# Side-chain replacements in a minibinder against a Providencia rettgeri transcriptional regulator

Target, a transcriptional regulator from Providencia rettgeri (possibly a single domain of it): MGILVEDKLTFSSLMKYKIIDGEQFNAGMALFDKVLFKQGVPFPKEPIIVQDGQDYYIVDRQFGEVYDGKWLVKIDGKVSIRELTRMPMQRVRVSGVGMAFDCDLKDLEIIGRVVKGIEDY

Starting binder, a 90-residue helical miniprotein: SREERERRVEEALFRILQEAKEEPGVTPEELLERLYEVGKGRIARRNFLAVVAQMIPIFGMTIEELAELYERLFGSITEADVELFRRLLQ

Structure prediction before any mutation:
């Protein structure tokens, strides 16, 4: 009893979503072991799990300034994980799925920041 | 707003799923009927089917068994619906 409770002190129950053809479906809850975050790295404030094909991501829905990295975005109603690269004059390059393109940051709907990923090669 | 209402419906459906996990003797037919009563016409069909797919691990069903049950009770399961179940479980 007590050992099982203590062993679960590092787990967090996260909402899980699955992306299918650009649609995001709620897929229930999953347990995630916080020890997989490196010592000294803060745990995300509003984490969710996002599955895209065989790839899994932890996404923090509470984020501040948008900077270079992986993000969960919605483009023309379609949800996807994309690489964003900041450019001058508040523009971004969107890549990682098909042909890369540039747009104004304000025109991009950003759902959250990818803070951890498990990807197949 | 519409998104908020649909979110509340999804939350109710997942609560029903959680309660069913803890209720002895609930059959797949009974649970599916409960989900349908709450969810039909109140969220997008594909989102409703995503909730229904959660029954598979709860009861140890196959996709074929779930599709057959759904067809028997409600009379409308398509090849696209079955493919969605398959993709949701991958």
């Amino acid at each position: 009893m007590g050992i099982l409770v203590e062993d679960k002190l590092t787990f967090s129950s996260l909402m899980k979503y699955k992306i299918i053809d650009g649609e995001q479906f709620n897929a229930g809850m999953a347990l995630f072991d916080k020890v997989l975050f490196k010592q000294g790295v803060p745990f995300p404030k509003e984490p969710i799990i996002v599955q895209d094909g065989q790839d899994y991501y932890i996404v923090d829905r509470q984020f501040g300034e948008v900077y270079d990295g992986k993000w969960l975005v919605k483009i023309d109603g379609k949800v996807s994980i994309r690489e964003l690269t900041r450019m001058p004059m508040q523009r971004v390059r969107v890549s990682g799925v098909g042909m890369a393109f540039d747009c104004d940051l304000k025109d991009l709907e950003i759902i959250g920041r990818v803070v951890k990923g498990i990807e197949d090669y | 707003s519409r998104e908020e209402r649909e979110r509340r419906v999804e939350e109710a459906l997942f609560r029903i799923l959680q309660e069913a996990k803890e209720e002895p003797g609930v059959t797949p037919e009974e649970l599916l009927e409960r989900l349908y009563e709450v969810g039909k016409g109140r969220i997008a069909r594909r989102n409703f089917l995503a909730v229904v797919a959660q029954m598979i691990p709860i009861f140890g069903m196959t996709i074929e068994e779930l599709a057959e049950l759904y067809e028997r009770l409600f009379g409308s399961i398509t090849e696209a619906d079955v493919e969605l179940f398959r993709r949701l479980l991958q």

The target site comprises strand residues M15, Y17, K18, I20, E23 to M29, I48 and E109, with loop residues D21, E46 and R61. All structures and binding effects are model predictions, and experiments might show otherwise.

Each design is built on and compared with the baseline, the best binder so far. Replacements always refer to binder residues. The first baseline is the starting binder, which the model cannot place on the target with confidence.

## Design 1: L84→R

Introducing L84→R gives a predicted decline in binding. The replacement puts a long, charged side chain where helix 5 had a hydrophobic one. Neither form docks convincingly, so no contact explains the difference, and the leucine stays.

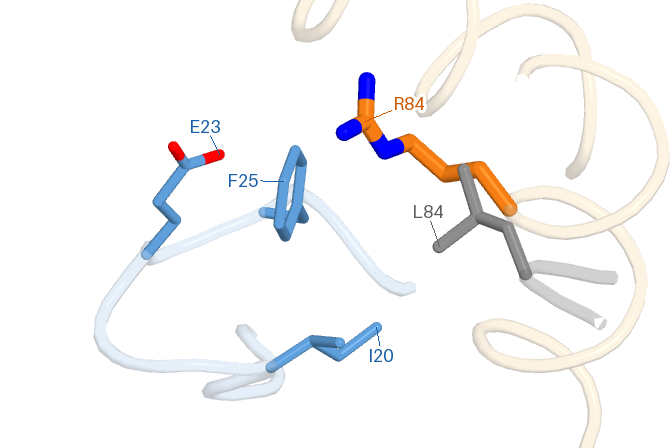
L84→R with target I20, E23 and F25, showing the old side chain in gray, the new one in orange and target residues in blue. Dashes in these pictures mark polar contacts in a single prediction; only those that persist from model to model count as bonds in the text.

## Design 2: A50→W

The complex bearing A50→W is likely looser than the baseline complex. Tryptophan needs far more room on helix 3 than alanine does, but with the pose still uncertain, crowding is only a possibility. Alanine is kept.

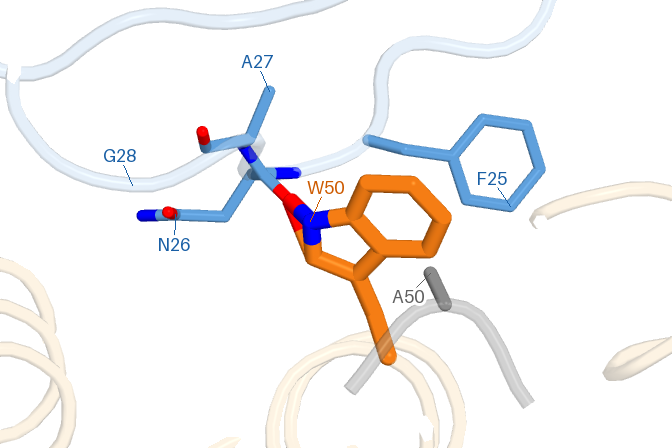
A50→W with target F25, N26, A27 and G28.

## Design 3: R46→T, N47→V and L84→A

Against the target, the form with R46→T, N47→V and L84→A is predicted to perform worse than the baseline. Helix 3 receives β-branched residues, which generally suit helices poorly, and helix 5 loses hydrophobic bulk. No reliable pose emerges, the effects cannot be separated, and none of the replacements is kept.

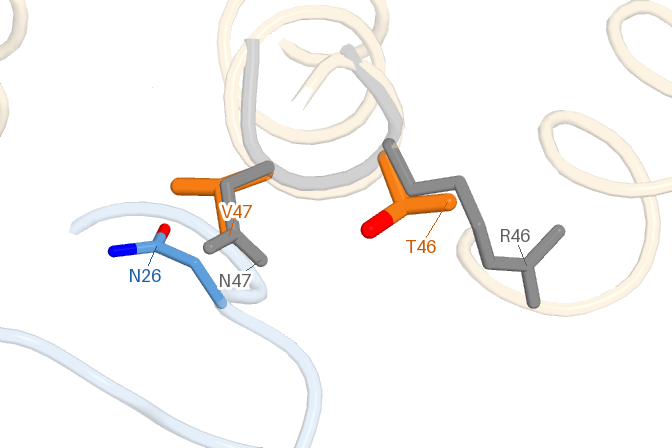
R46→T and N47→V with target N26, the old binder superposed on the new pose.

## Design 4: Q54→E

With Q54→E, computed binding declines. Glutamate preserves the shape of this helix 3 residue while adding a negative charge and removing a hydrogen-bond donor. There is no settled interface to show which matters, and glutamine remains.

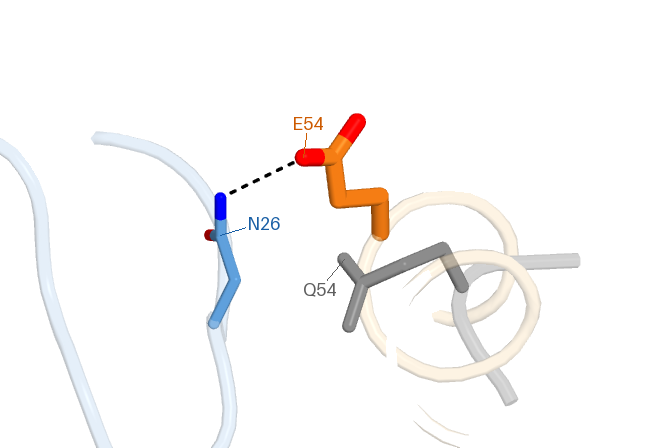
Q54→E with target N26, the old binder superposed on the new pose.

## Design 5: Q54→G

The binder bearing Q54→G is expected to form a looser complex than the baseline. Glycine removes the side chain and tends to destabilize a helix. Either effect could contribute, although the placement stays unresolved. The baseline is unchanged.

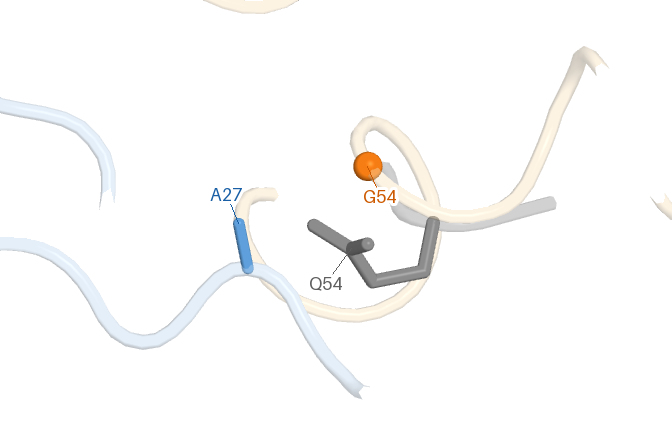
Q54→G with target A27, the old binder superposed on the new pose.

## Design 6: E10→S, A50→L and R87→I

The form combining E10→S, A50→L and R87→I performs worse than the baseline in the model. Charges disappear from helices 1 and 5, and helix 3 gains bulk. Docking remains uncertain, so the decline cannot be traced to a contact or a single replacement. The set is dropped.

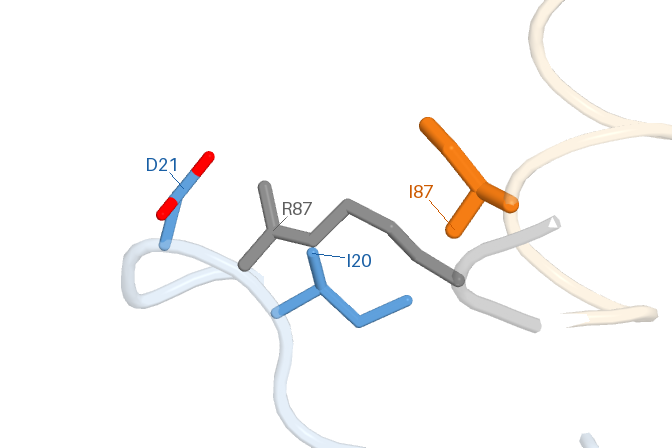
R87→I with target I20 and D21.

## Design 7: L88→K

Introducing L88→K lowers predicted binding. As in design 1, a helix 5 leucine gives way to a positively charged residue. This may hint that the helix needs its hydrophobic surface, but no dependable pose supports the idea. Leucine is retained.

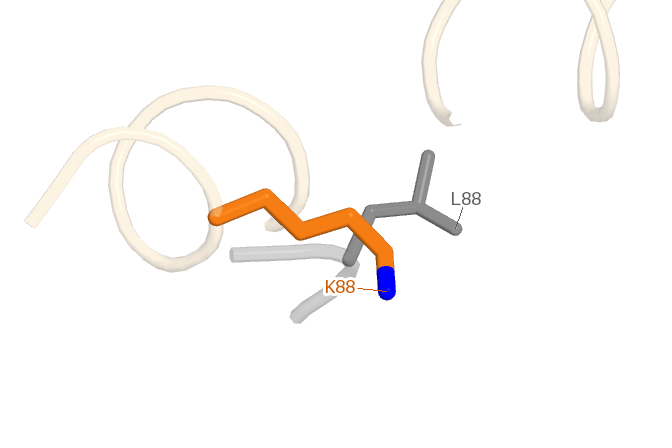
L88→K with the old binder superposed on the new pose, and no target residue near enough to be drawn.

## Design 8: R46→M

The R46→M complex is likely looser than that of the baseline. Methionine keeps a long, flexible side chain on helix 3 but cannot form a salt bridge. The model again finds no clear binding mode, and arginine stays.

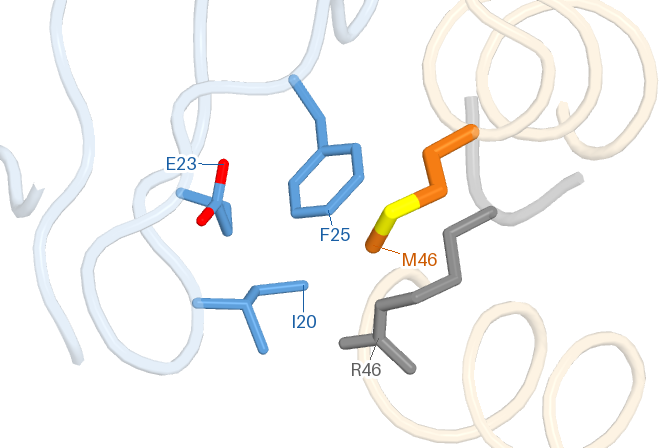
R46→M with target I20, E23 and F25.

## Design 9: A50→G

The A50→G form is predicted to fare worse against the target than the baseline. Shrinking this residue is thus unfavorable, as enlarging it was. Without trustworthy contacts, reduced helix stability is a plausible but unconfirmed cause. Alanine is kept.

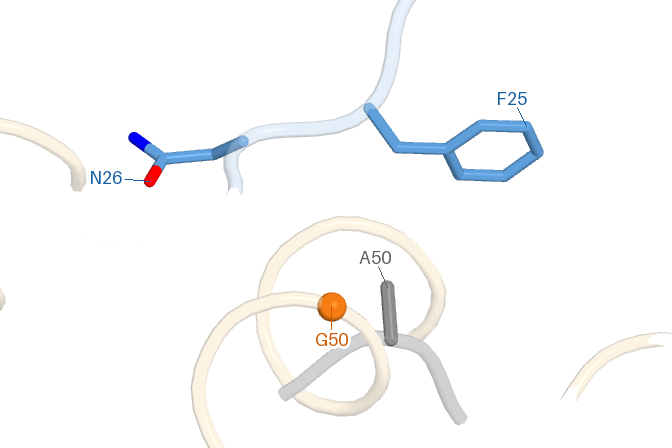
A50→G with target F25 and N26.

## Design 10: N47→W

Introducing N47→W brings a predicted improvement in binding. The binder now adopts a well-defined pose, with W47 on helix 3 lying against target E23, Q24 and F25. The broad indole ring probably gives the helix a surface to rest on this strand that the short asparagine did not.

The pose also places binder R46 and A50 against target F25, and binder R87 beside target I20 and D21. This design becomes the baseline.

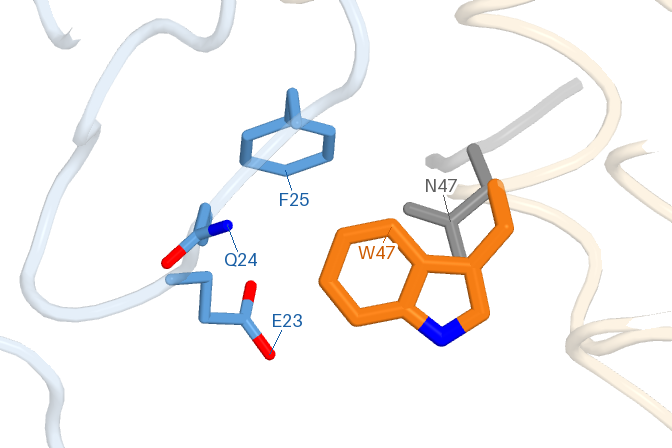
N47→W with target E23, Q24 and F25.

## Design 11: A50→F

The complex bearing A50→F is likely much looser than the baseline complex. Binder A50 sits against target F25, and with phenylalanine in its place the defined pose is lost. The helix probably approaches too closely here to admit a ring, consistent with the earlier tryptophan result. Alanine stays.

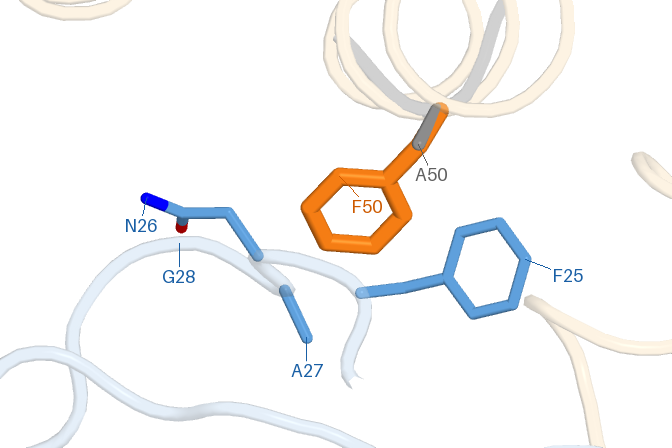
A50→F with target F25, N26, A27 and G28, the variant superposed on the earlier design's pose.

## Design 12: A50→R

The A50→R form is predicted to perform far worse than the baseline. The snug contact with target F25 again gives way to uncertain docking. Aromatic, charged and glycine replacements have all been unfavorable, suggesting that alanine supplies just enough side chain to meet the ring while supporting the helix. It is retained.

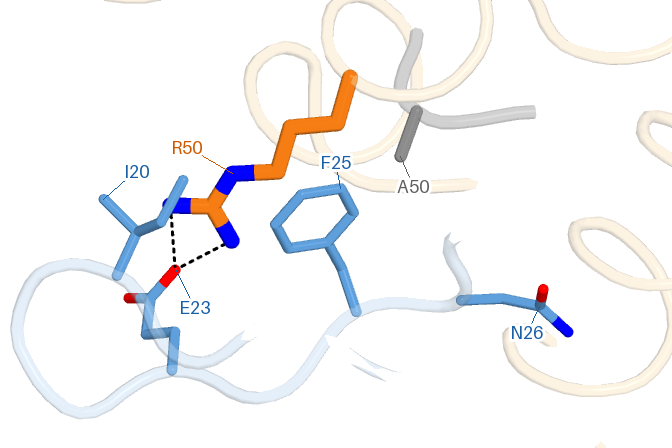
A50→R with target I20, E23, F25 and N26.

## Design 13: R87→S

Introducing R87→S causes a large decline in modelled binding. Binder R87 lies along target I20, forms a salt bridge with target D21 and hydrogen-bonds through its backbone to target K18. With serine, the binder has no reliable placement. Arginine likely suits this spot because its hydrocarbon stem covers the isoleucine while its charged tip reaches the aspartate. It stays.

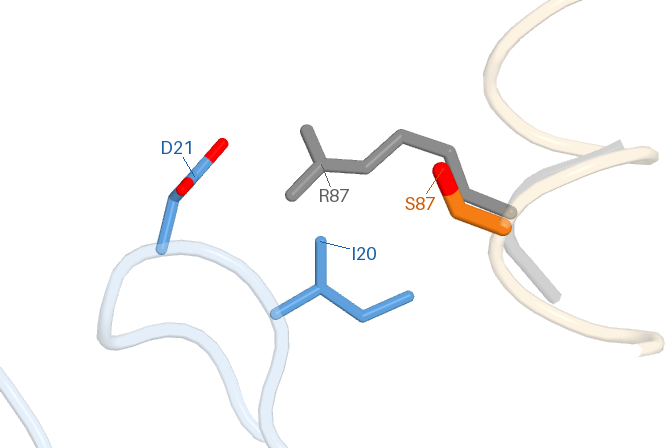
R87→S with target I20 and D21.

## Design 14: Q18→R, R46→M and Q90→M

The binder bearing Q18→R, R46→M and Q90→M likely forms a looser complex than the baseline. Beforehand, binder Q18 has no persistent target contact, binder R46 rests on target E23 and F25 and pairs with the E23 charge, and the backbone of binder Q90 bonds to target K18. Afterward, the pose is unresolved.

Loss of the salt bridge is a reasonable suspect, since R46→M alone was unfavorable in design 8, but the other replacements may contribute. None is kept.

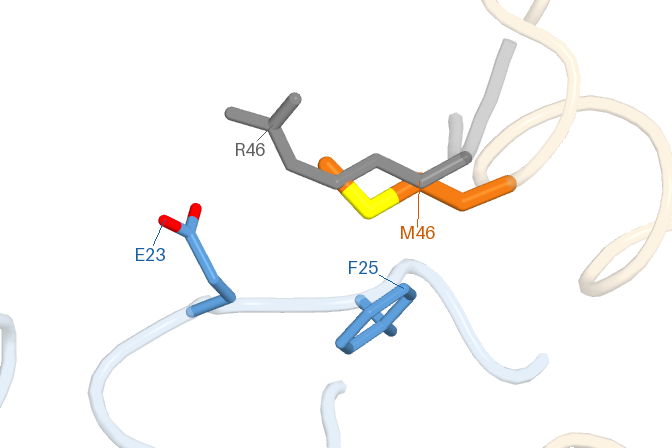
R46→M with target E23 and F25.

## Design 15: F14→N, Q18→E and W47→Q

The form with F14→N, Q18→E and W47→Q is predicted to perform far better than the baseline. On helix 1, F14 only leaned on target N26, whereas N14 hydrogen-bonds to that residue and to the backbone of target G28, and nestles against G28 and M29. Binder E18 now reaches target M29. On helix 3, Q47 covers less of the strand than tryptophan did, but still touches target F25 and adds a hydrogen bond to the backbone of target Q24.

Elsewhere, binder E10 bonds to target Y17 and binder E11 meets target M15. Binder R46 loses its packing against target E23, and binder R7 comes near the like-charged target R61.

Amide side chains plausibly suit these strands because they can satisfy exposed backbone groups, although no replacement can be credited individually. All three enter the baseline.

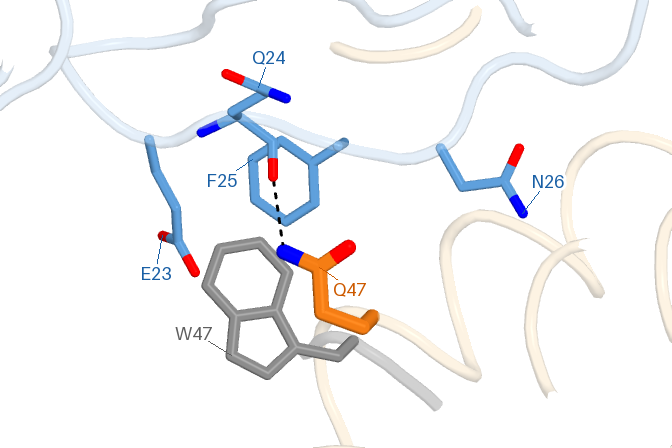
W47→Q with target E23, Q24, F25 and N26.

## Design 16: E10→L

With E10→L, predicted binding declines. The hydrogen bond to target Y17 disappears, and leucine only grazes target N26. Binder N14 also loses its hold on target G28 and M29, although binder Q54 gains a hydrogen bond to target N26. Glutamate may therefore help position helix 1 for its neighboring contacts, and it is kept.

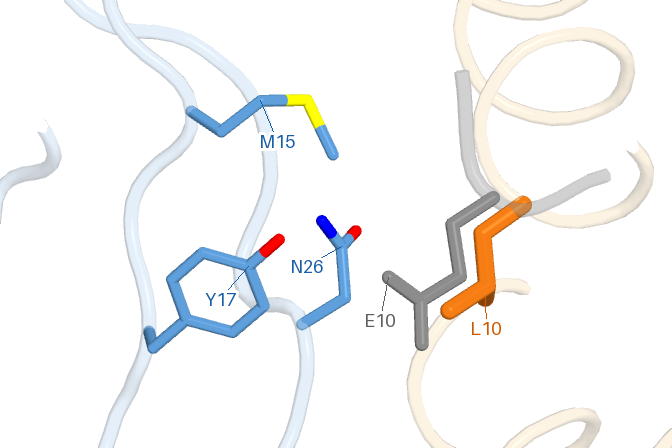
E10→L with target M15, Y17 and N26.

## Design 17: Q54→L, L84→P and R87→M

The complex bearing Q54→L, L84→P and R87→M is likely far looser than the baseline complex. The original residues contact target A27, F25 and the I20–D21 segment, respectively, while the variant has no dependable pose. Proline may distort helix 5, methionine cannot pair with target D21, and leucine lacks glutamine's polar tip. Their shares in the decline are unknown, and all are discarded.

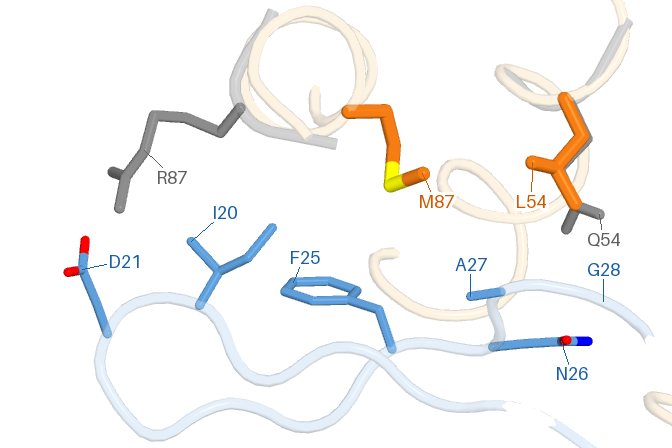
R87→M and Q54→L with target I20, D21, F25, N26, A27 and G28, the variant superposed on the earlier design's pose.

## Design 18: R7→Y

The R7→Y form is predicted to perform better than the baseline. Binder R7 lay against target R61, bringing positive charges together. Tyrosine keeps that contact without the repulsion and extends it to target M15 and Y17. Binder E4 gains a salt bridge to target R61, and binder N14 now touches target M15. Both charge relief and aromatic packing probably contribute. Y7 joins the baseline.

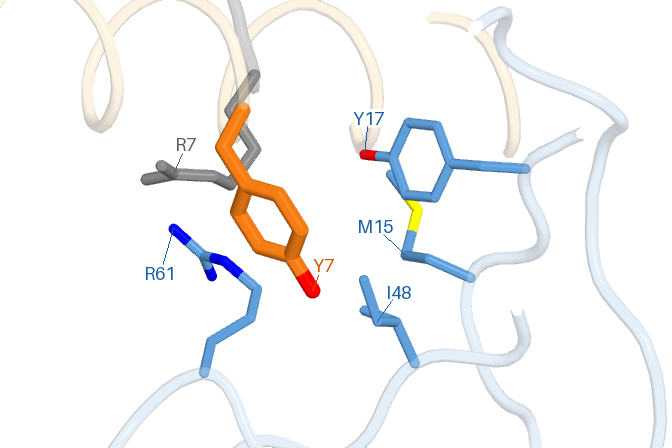
R7→Y with target M15, Y17, I48 and R61.

## Design 19: Y7→V, Q54→M and R87→Y

Introducing Y7→V, Q54→M and R87→Y produces a large predicted decline in binding. Binder V7 loses target M15 and Y17 and scarcely reaches R61. Binder M54 rests on target A27 and G28 but lacks glutamine's hydrogen bonds to target N26 and the G28 backbone. Binder Y87 contacts target I20, D21 and F25 and bonds to the I20 backbone, but gives up the D21 salt bridge.

The binder's E4 salt bridge and the contact of its N14 with target M15 also vanish. Binder Q47 gains a bond to the target N26 backbone, and binder E3 no longer lies near the like-charged target E109. The losses apparently outweigh these gains, though no single replacement is isolated. The baseline stands.

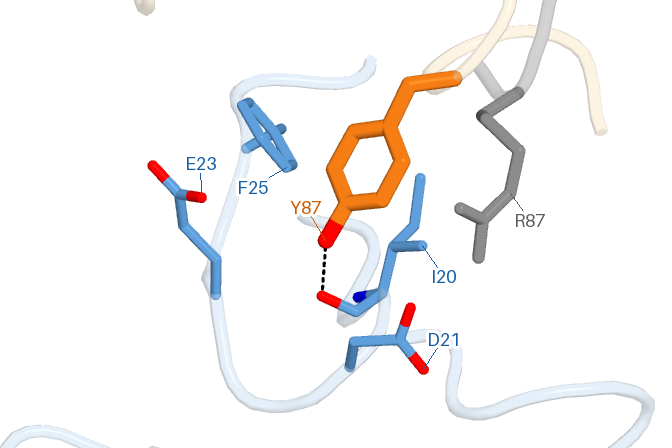
R87→Y with target I20, D21, E23 and F25.

## What the predictions favor against this target

The best binder is design 18, which differs from the start by R7→Y, F14→N, Q18→E and N47→Q. It has a confidently modelled interface and is predicted to bind far better than the starting sequence.

Its sequence: SREEREYRVEEALNRILEEAKEEPGVTPEELLERLYEVGKGRIARRQFLAVVAQMIPIFGMTIEELAELYERLFGSITEADVELFRRLLQ

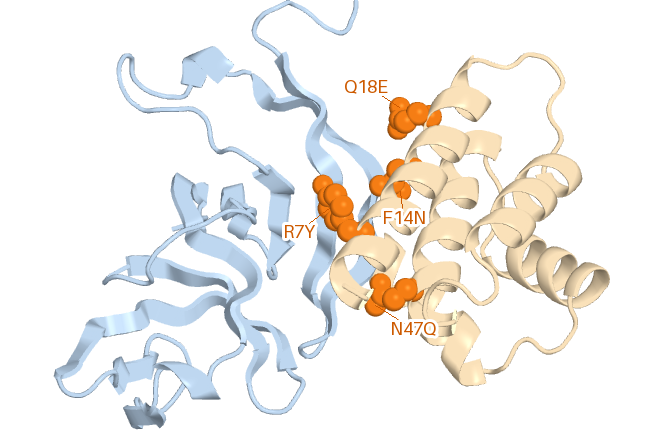
The final complex, with the target in pale blue, the binder in pale orange and side chains that differ from the start as orange spheres.

The predictions favor close packing around target F25, supplied by binder R46, Q47, A50, L84 and L88. Position 50 is best left as alanine, and positions 84 and 88 as leucines. Arginines at binder positions 46 and 87 combine packing with salt bridges to target E23 and D21, while the backbone of binder L88 and Q90 bonds to target K18.

Along target Q24 to G28, the model favors amides at binder positions 14, 47 and 54 that hydrogen-bond to the backbone or to N26, although N14 and Q47 were tested only together with E18. Near target M15, Y17 and R61, it favors an aromatic residue at binder position 7, a hydrogen-bond acceptor at position 10 and an acidic residue at position 4. Binder E11 and E18 add packing on target M15 and M29.

The predictions argue against bulk or glycine at binder position 50, positive charge facing target R61, and removal of the arginines or the E10 hydrogen bond. Binder E3 and E4 still lie near the like-charged target E109 and E46, and whether relieving either pairing alone would help remains untested.